Biochemist: The target is a bacterial DUF721 domain-containing protein: MLAWPLACGHAVSKRTRAVDFAQGILRVEVPDAGWRTELQVLAPRYLAVMNRYTSESVKRIEFVTRPEQVQR

The starting nanobody, numbered sequentially along its chain, is: QVQLVESGGGLVQSGDSLRLSCTASGRSISGYAMGWYRQAPGKRRELVADISSLGGTNYADSVKGRFTISRDNTKDTVYLQMNSLKPEDTAVYYCNARNFERDLDYWGKGTQVTVSS

Folding the sequences together gives this model.
């Protein structure tokens, strides 16, 4: 798996998960839509960092929300 | 530490408009994702709209086309323009500020919006 934790840092990596990489697209699972909206803005920085540490080029990051789990 | 104060709530009739404001103190909102949430009695708090640190917006389906979120970083204020209000929009509206990379999450005390038929 790619260097996602190094690119996004500790706080973000604890709440997210790289779940797939195919055809240059890294798919990252995030907790909700607010996470997706903000991380999309930060993605160019994350791409630059990841591409420094990997031999495979990451062309873009796709953020997907995980299904909400209701806990009582 | 960030303190958030909402204003602009009140009692209105169906079809009316309201504008909510949320002003931050203690720290600039530059670099924060801002959001409006609402909670009706007996329901869970739900996202209404959010706006990224650079201005990208996202809306709940139930408010798309009626509500607009915006921010003014020079005044440390985020706004929610609410048009074509419905009784179903009745709730306490909360302002939220988040910095995901620093794991910071702040909430205001909320402002009541009541929409009568």
């Amino acid at each position: 798996m790619l260097a996602w934790p190094l690119a996004c840092g500790h706080a973000v990596s604890k709440r997210t998960r790289a779940v797939d990489f195919a055809q240059g697209i890294l798919r990252v699972e995030v907790p909700d839509a607010g996470w997706r909206t903000e991380l999309q803005v930060l993605a160019p920085r994350y791409l630059a960092v990841m591409n420094r540490y990997t031999s495979e080029s990451v062309k873009r990051i796709e953020f997907v929300t995980r299904p909400e789990q209701v806990q009582r | 530490q960030v303190q958030l104060v909402e204003s602009g709530g009140g009692l209105v009739q169906s079809g009316d408009s309201l504008r909510l404001s949320c002003t931050a103190s203690g720290r600039s909102i530059s670099g924060y994702a801002m959001g409006w949430y609402r909670q009706a009695p007996g329901k869970r708090r739900e996202l209404v709209a959010d706006i990224s640190s650079l201005g990208g917006t996202n809306y709940a389906d139930s408010v798309k086309g009626r509500f607009t979120i915006s921010r003014d970083n020079t005044k440390d204020t985020v706004y929610l323009q609410m048009n074509s209000l419905k009784p179903e929009d009745t709730a306490v509206y909360y302002c939220n500020a988040r910095n995901f990379e620093r794991d910071l999450d702040y909430w205001g005390k909320g402002t009541q919006v009541t929409v009568s038929s």

Structural biologist: All structures and outcomes here are computed predictions, so experiments might show something different.

Biochemist: The first design changes binder Ser53 to Trp, in CDR2. The serine hydrogen-bonds to target Glu38, including through its backbone. Would swapping it in improve our hit?

Structural biologist: No, it's a predicted setback. No reliable pose emerges, so I can only suggest that the indole is too bulky here.

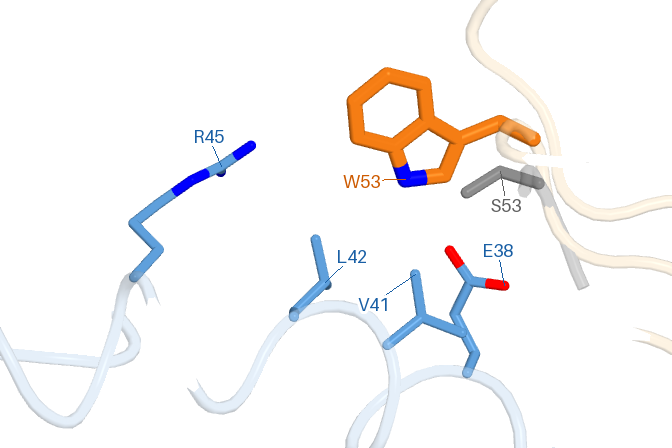
Ser53 to Trp, with the old side chain gray, the new one orange, and target Glu38, Val41, Leu42 and Arg45 blue. Each close-up shows one of several predicted models, with close polar atoms joined by dashes; the discussion ignores those that don't recur across predictions.

Biochemist: Is Ser53 to Tyr, at that same Glu38 contact, an upgrade over the start?

Structural biologist: No, it's a predicted downgrade, again without a dependable pose. A long aromatic side chain may disturb the hydrogen bonding to Glu38.

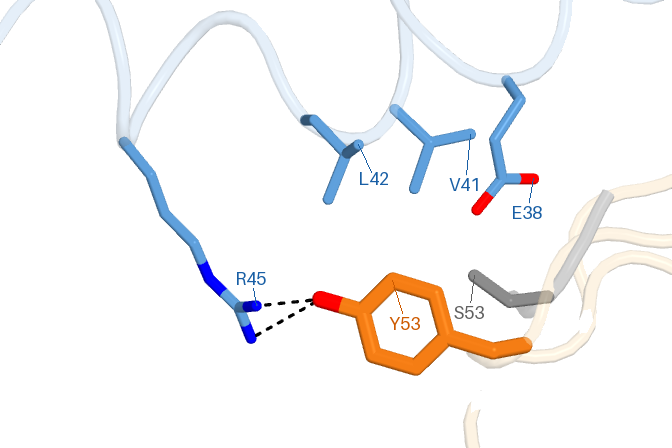
Ser53 to Tyr, beside target Glu38, Val41, Leu42 and Arg45.

Biochemist: Take Leu54 to Gly with Glu101 to Phe. Leu54 rests on target Val41. Glu101, in CDR3, contacts target Val12, Leu42 and Tyr46, hydrogen-bonds to that tyrosine and forms a salt bridge with Arg45. True or false: this would outperform the start.

Structural biologist: False, it's expected to underperform. Its placement is uncertain, but glycine offers no side chain for packing and phenylalanine cannot form the salt bridge. Either could matter.

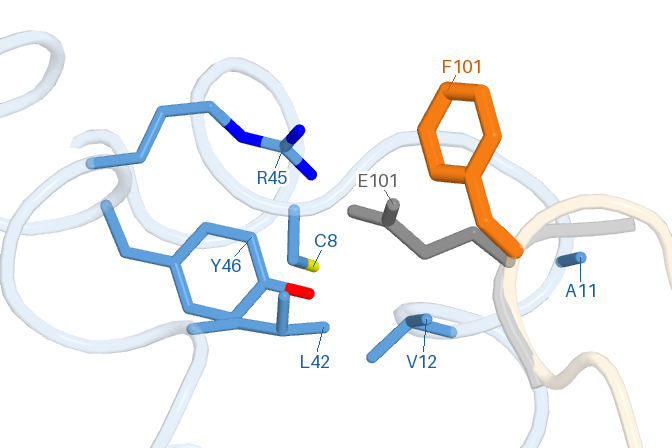
Glu101 to Phe, overlaid on the earlier pose, near target Val12, Leu42, Arg45 and Tyr46.

Biochemist: Now Asp50 to Phe with Ser53 to His. Asp50, in CDR2, grazes target Gly34, while Ser53 hydrogen-bonds to Glu38. True or false: this would boost affinity.

Structural biologist: True, predicted affinity rises sharply, making this the current lead. Phe50 lies against Gly34, Thr37 and Glu38 on a target helix. His53 keeps the hydrogen bonds and adds packing against target Glu38 and Leu42. Binder Ser52 also reaches target Val41, though binder Arg98 comes near the like-charged target Arg15. Fuller coverage of the helix probably helps, but this design cannot divide the credit.

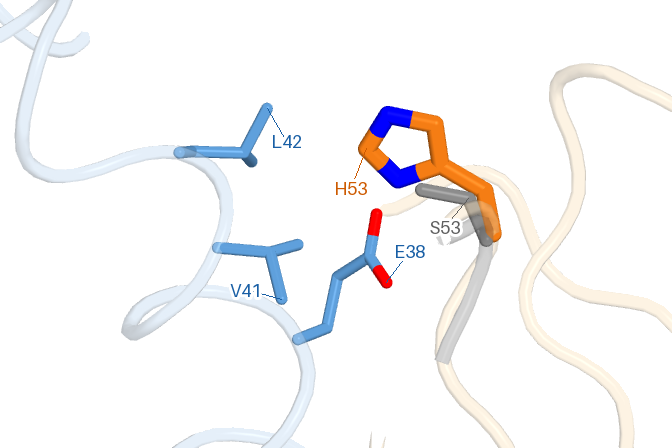
Ser53 to His, beside target Glu38, Val41 and Leu42.

Biochemist: On that lead comes Gly56 to Gln, also in CDR2. The glycine only brushes target Thr37. Would you keep the substitution or drop it?

Structural biologist: Keep it; modelled binding improves, and this becomes the current lead. Gln56 contacts target Thr37 and Val41 and hydrogen-bonds to Gln40. Its length and amide tip seem to reach surface that glycine leaves unused.

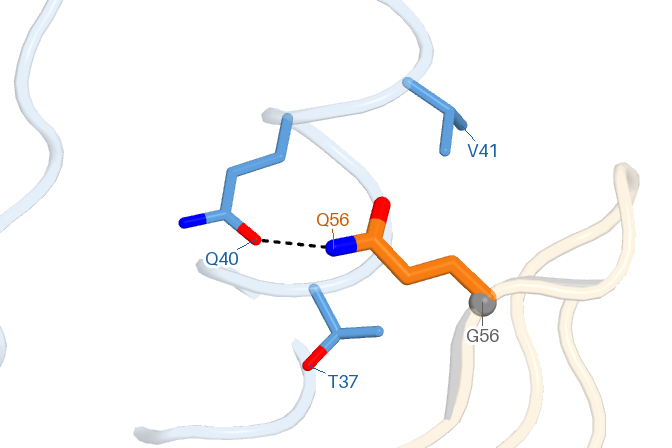
Gly56 to Gln, with target Thr37, Gln40 and Val41.

Biochemist: Consider Phe50 to Trp with Phe100 to Tyr. Phe50 covers target Gly34, Thr37 and Glu38; Phe100, in CDR3, meets Trp35 and Glu38. True or false: this no longer binds as well as the current lead.

Structural biologist: True, it's predicted to bind far less well. Both new residues hydrogen-bond to the backbone of target Gly34, while Trp50 lacks the Glu38 contact. Those bonds may not repay the cost of fitting larger, more polar rings.

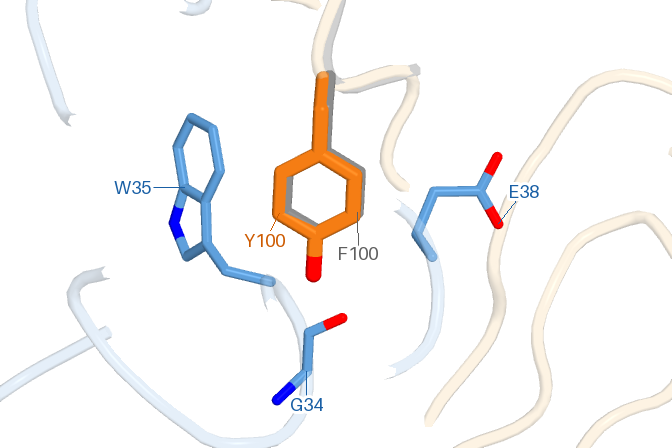
Phe100 to Tyr, with target Gly34, Trp35 and Glu38.

Biochemist: What about Phe50 to Gly with Arg98 to Tyr? Phe50 sits on the helix, and Arg98, in CDR3, skims target Trp35. Would this swap improve our hit?

Structural biologist: No, it's a large predicted setback, with no trustworthy pose. Losing the phenyl ring's packing is a plausible cause, though Tyr98 may contribute.

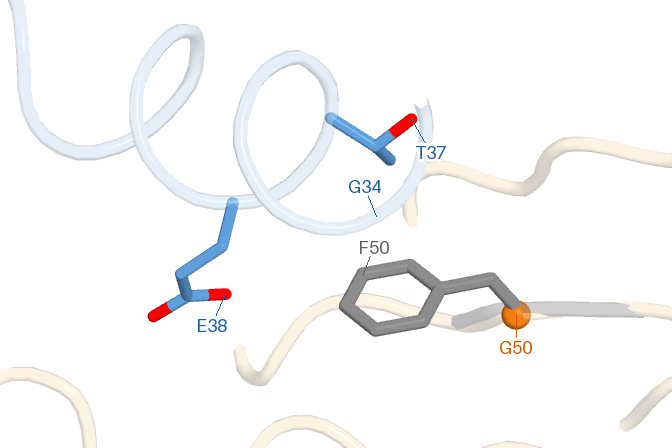
Phe50 to Gly, overlaid on the earlier pose, with target Gly34, Thr37 and Glu38.

Biochemist: His53 engages target Glu38 and Leu42, and Glu101 bonds with Arg45 and Tyr46. Is His53 to Tyr with Glu101 to Ile an upgrade?

Structural biologist: No, it's a steep computed downgrade. The geometry is unresolved, but isoleucine cannot supply glutamate's polar bonds, and Tyr53 is already unfavorable in the starting design.

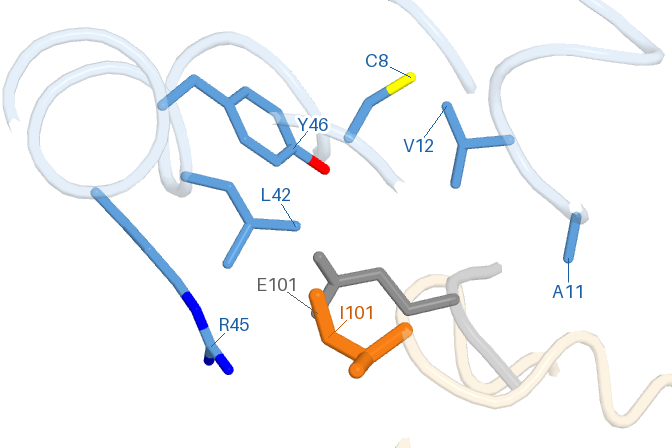
Glu101 to Ile, near target Val12, Leu42, Arg45 and Tyr46.

Biochemist: Phe100 to Glu with Glu101 to Phe exchanges the ring beside target Trp35 and the acid beside target Arg45. True or false: this would outperform the current lead.

Structural biologist: False, it's expected to underperform badly. No pose is convincing, but since the composition is unchanged, the placement of ring and charge presumably matters.

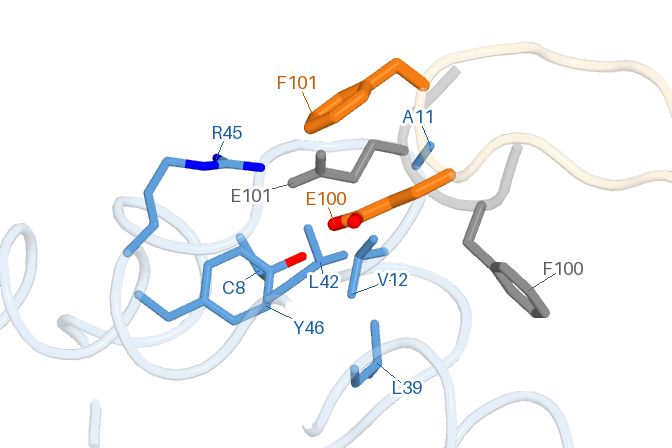
Phe100 to Glu and Glu101 to Phe, overlaid on the earlier pose, near target Val12, Leu42, Arg45 and Tyr46.

Biochemist: Next are Ala33 to Arg and Asn58 to Ser. Binder Ala33, in CDR1, touches target Glu38; Asn58 lightly contacts the target's Ala33, Arg36 and Thr37. True or false: affinity would rise.

Structural biologist: False; predicted affinity falls sharply, and the binder cannot be placed reliably. Arginine might look complementary to Glu38, but may not fit in alanine's space. Ser58's effect can't be separated out.

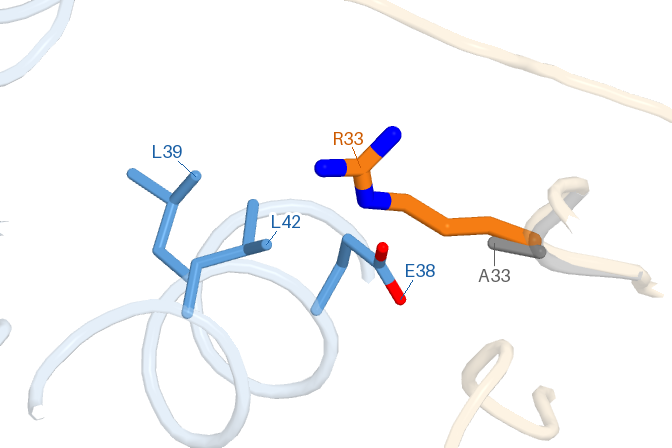
Ala33 to Arg, overlaid on the earlier pose, with target Glu38, Leu39 and Leu42.

Biochemist: Phe100 to Val replaces the ring against target Trp35 and Glu38. Keep it or drop it?

Structural biologist: Either way; predicted binding hardly shifts, so the current lead retains Phe100. Val100 keeps both contacts and adds target Val12. Binder Tyr37 and Arg98 gain polar bonds to target Asp32, and binder Leu47 meets target Ala33, while Phe50 loses Glu38. These changes may balance out.

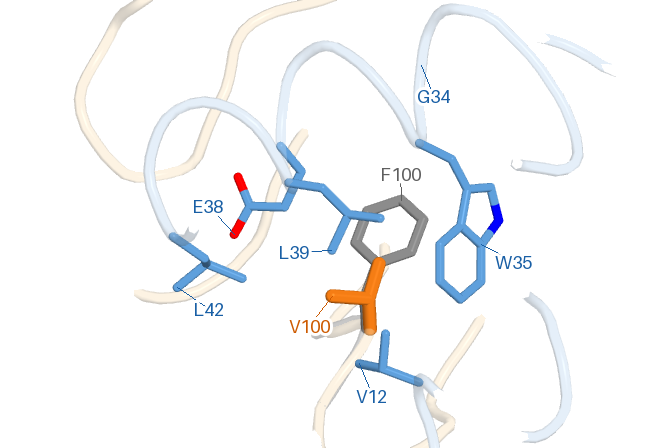
Phe100 to Val, near target Val12, Trp35 and Glu38.

Biochemist: Asp103, in CDR3, forms a salt bridge with target Lys14. True or false: with Asp103 to Ile, the nanobody no longer binds as well.

Structural biologist: True, modelled binding is much weaker. Ile103 touches target Ala11, but the salt bridge disappears, as does binder Ala33's contact with Glu38. Nonpolar packing seems a poor replacement for the charge pair.

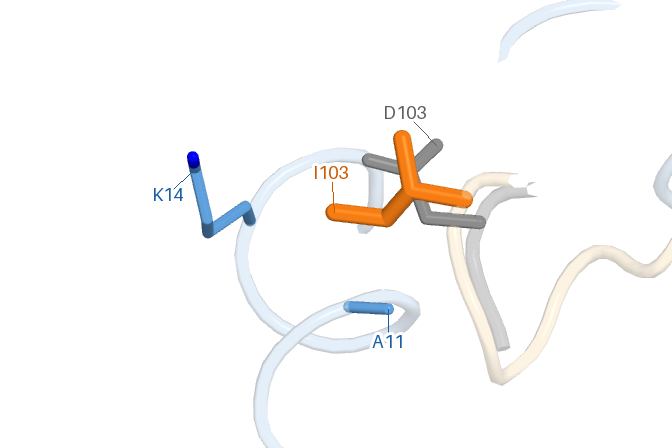
Asp103 to Ile, with target Ala11 and Lys14.

Biochemist: In CDR2, Ser52 nestles against target Thr37, Glu38 and Val41, and Thr57 grazes Thr37. Would Ser52 to Asn with Thr57 to Ser improve our hit?

Structural biologist: No, it's a major predicted setback, without a credible pose. I suspect asparagine crowds the helix, though Ser57 could share responsibility.

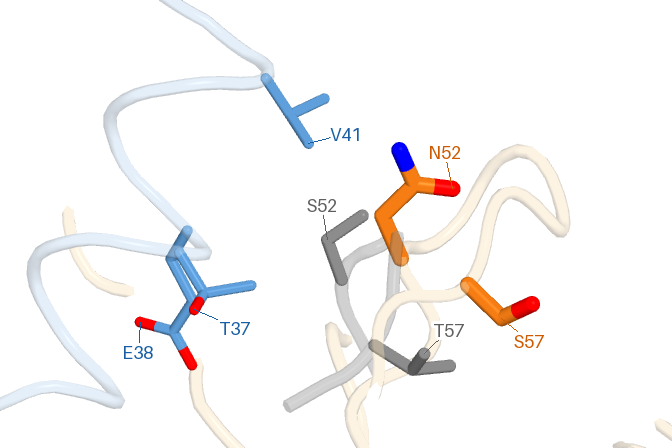
Ser52 to Asn and Thr57 to Ser, with target Thr37, Glu38 and Val41.

Biochemist: Is Ser52 to Thr alone, against those same target residues, an upgrade?

Structural biologist: No, it's a computed downgrade. Threonine touches the same residues, so the contacts don't explain it. Perhaps the extra methyl fits awkwardly.

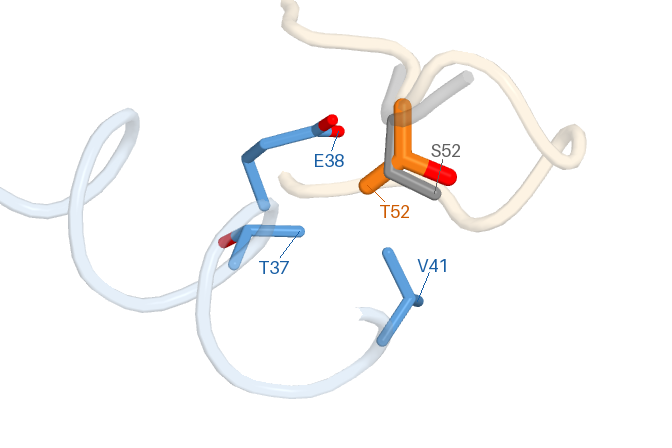
Ser52 to Thr, with target Thr37, Glu38 and Val41.

Biochemist: True or false: Phe100 to Trp, at the contact with target Trp35 and Glu38, would outperform the current lead.

Structural biologist: False, it's predicted to fall far short. Trp100 adds target Gly34 and binder His53 gains Val41, but binder Ser52 loses Thr37 and Val41. The larger ring may shift how CDR2 sits.

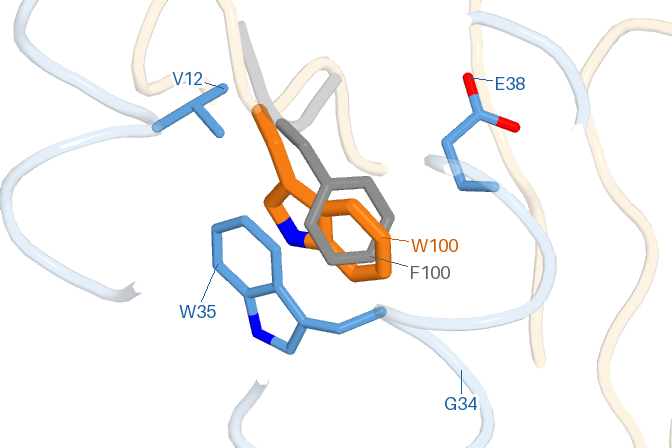
Phe100 to Trp, with target Val12, Gly34, Trp35 and Glu38.

Biochemist: Phe50 to Asp restores the starting residue where the ring covers target Gly34, Thr37 and Glu38. True or false: this would boost affinity.

Structural biologist: False; expected affinity goes down. Asp50 touches and hydrogen-bonds to Thr37 alone, although binder Arg98 gains a salt bridge to target Asp32 and Phe100 reaches Gly34. This isolates a benefit from Phe50, probably its broader packing.

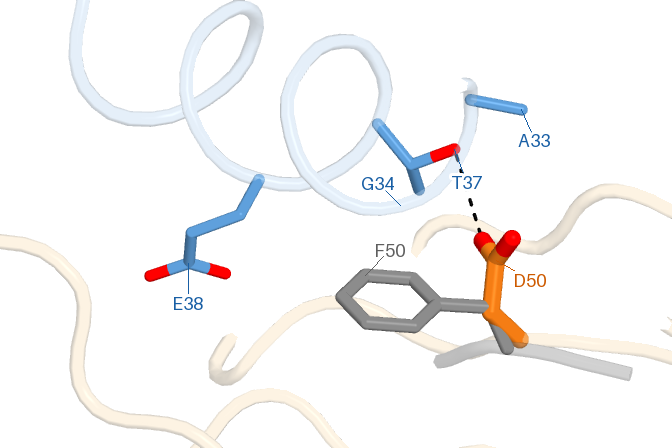
Phe50 to Asp, with target Ala33, Gly34, Thr37 and Glu38.

Biochemist: Leu54 leans on target Val41. Would you keep Leu54 to His or drop it?

Structural biologist: Drop it; predicted binding suffers. His54 still meets Val41, now joined by His53, but binder Ala33 loses target Glu38 and Ser52 loses Thr37 and Val41. A polar ring may suit this nonpolar spot less well and unsettle its neighbors.

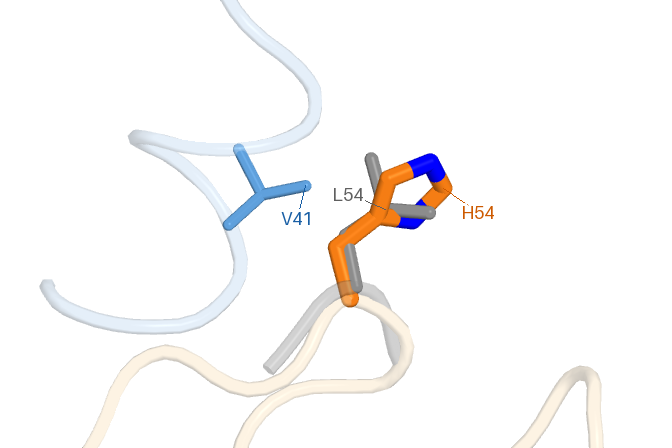
Leu54 to His, with target Val41.

Biochemist: Which design is best overall?

Structural biologist: The one carrying Asp50 to Phe, Ser53 to His and Gly56 to Gln, with a confidently modelled interface and far better predicted binding than the start: QVQLVESGGGLVQSGDSLRLSCTASGRSISGYAMGWYRQAPGKRRELVAFISHLGQTNYADSVKGRFTISRDNTKDTVYLQMNSLKPEDTAVYYCNARNFERDLDYWGKGTQVTVSS

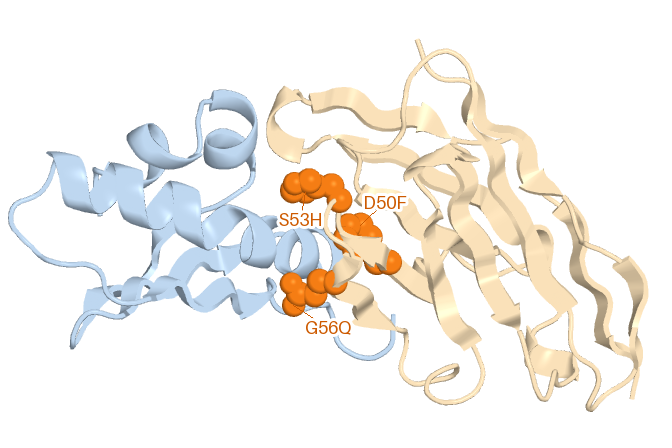
The whole final complex, with the target pale blue, the binder pale orange and side chains that differ from the start as orange spheres.

Biochemist: So what does this target want from a binder?

Structural biologist: The predictions favor close coverage of the target helix around Thr37, Glu38 and Val41. On the binder, that means a phenyl ring at 50, a small serine at 52, nonpolar leucine at 54 and glutamine at 56 reaching target Gln40. His53 hydrogen-bonds to Glu38, though its own benefit is never isolated. Position 100 accepts phenylalanine or valine.

They also favor acids facing the target's positive charges: Asp103 at Lys14 and, judging only from paired substitutions, Glu101 at Arg45. They argue against removing those acids and against extra bulk in the form of tryptophan or tyrosine at 53, tryptophan at 100, threonine at 52, and possibly asparagine at 52 or arginine at 33.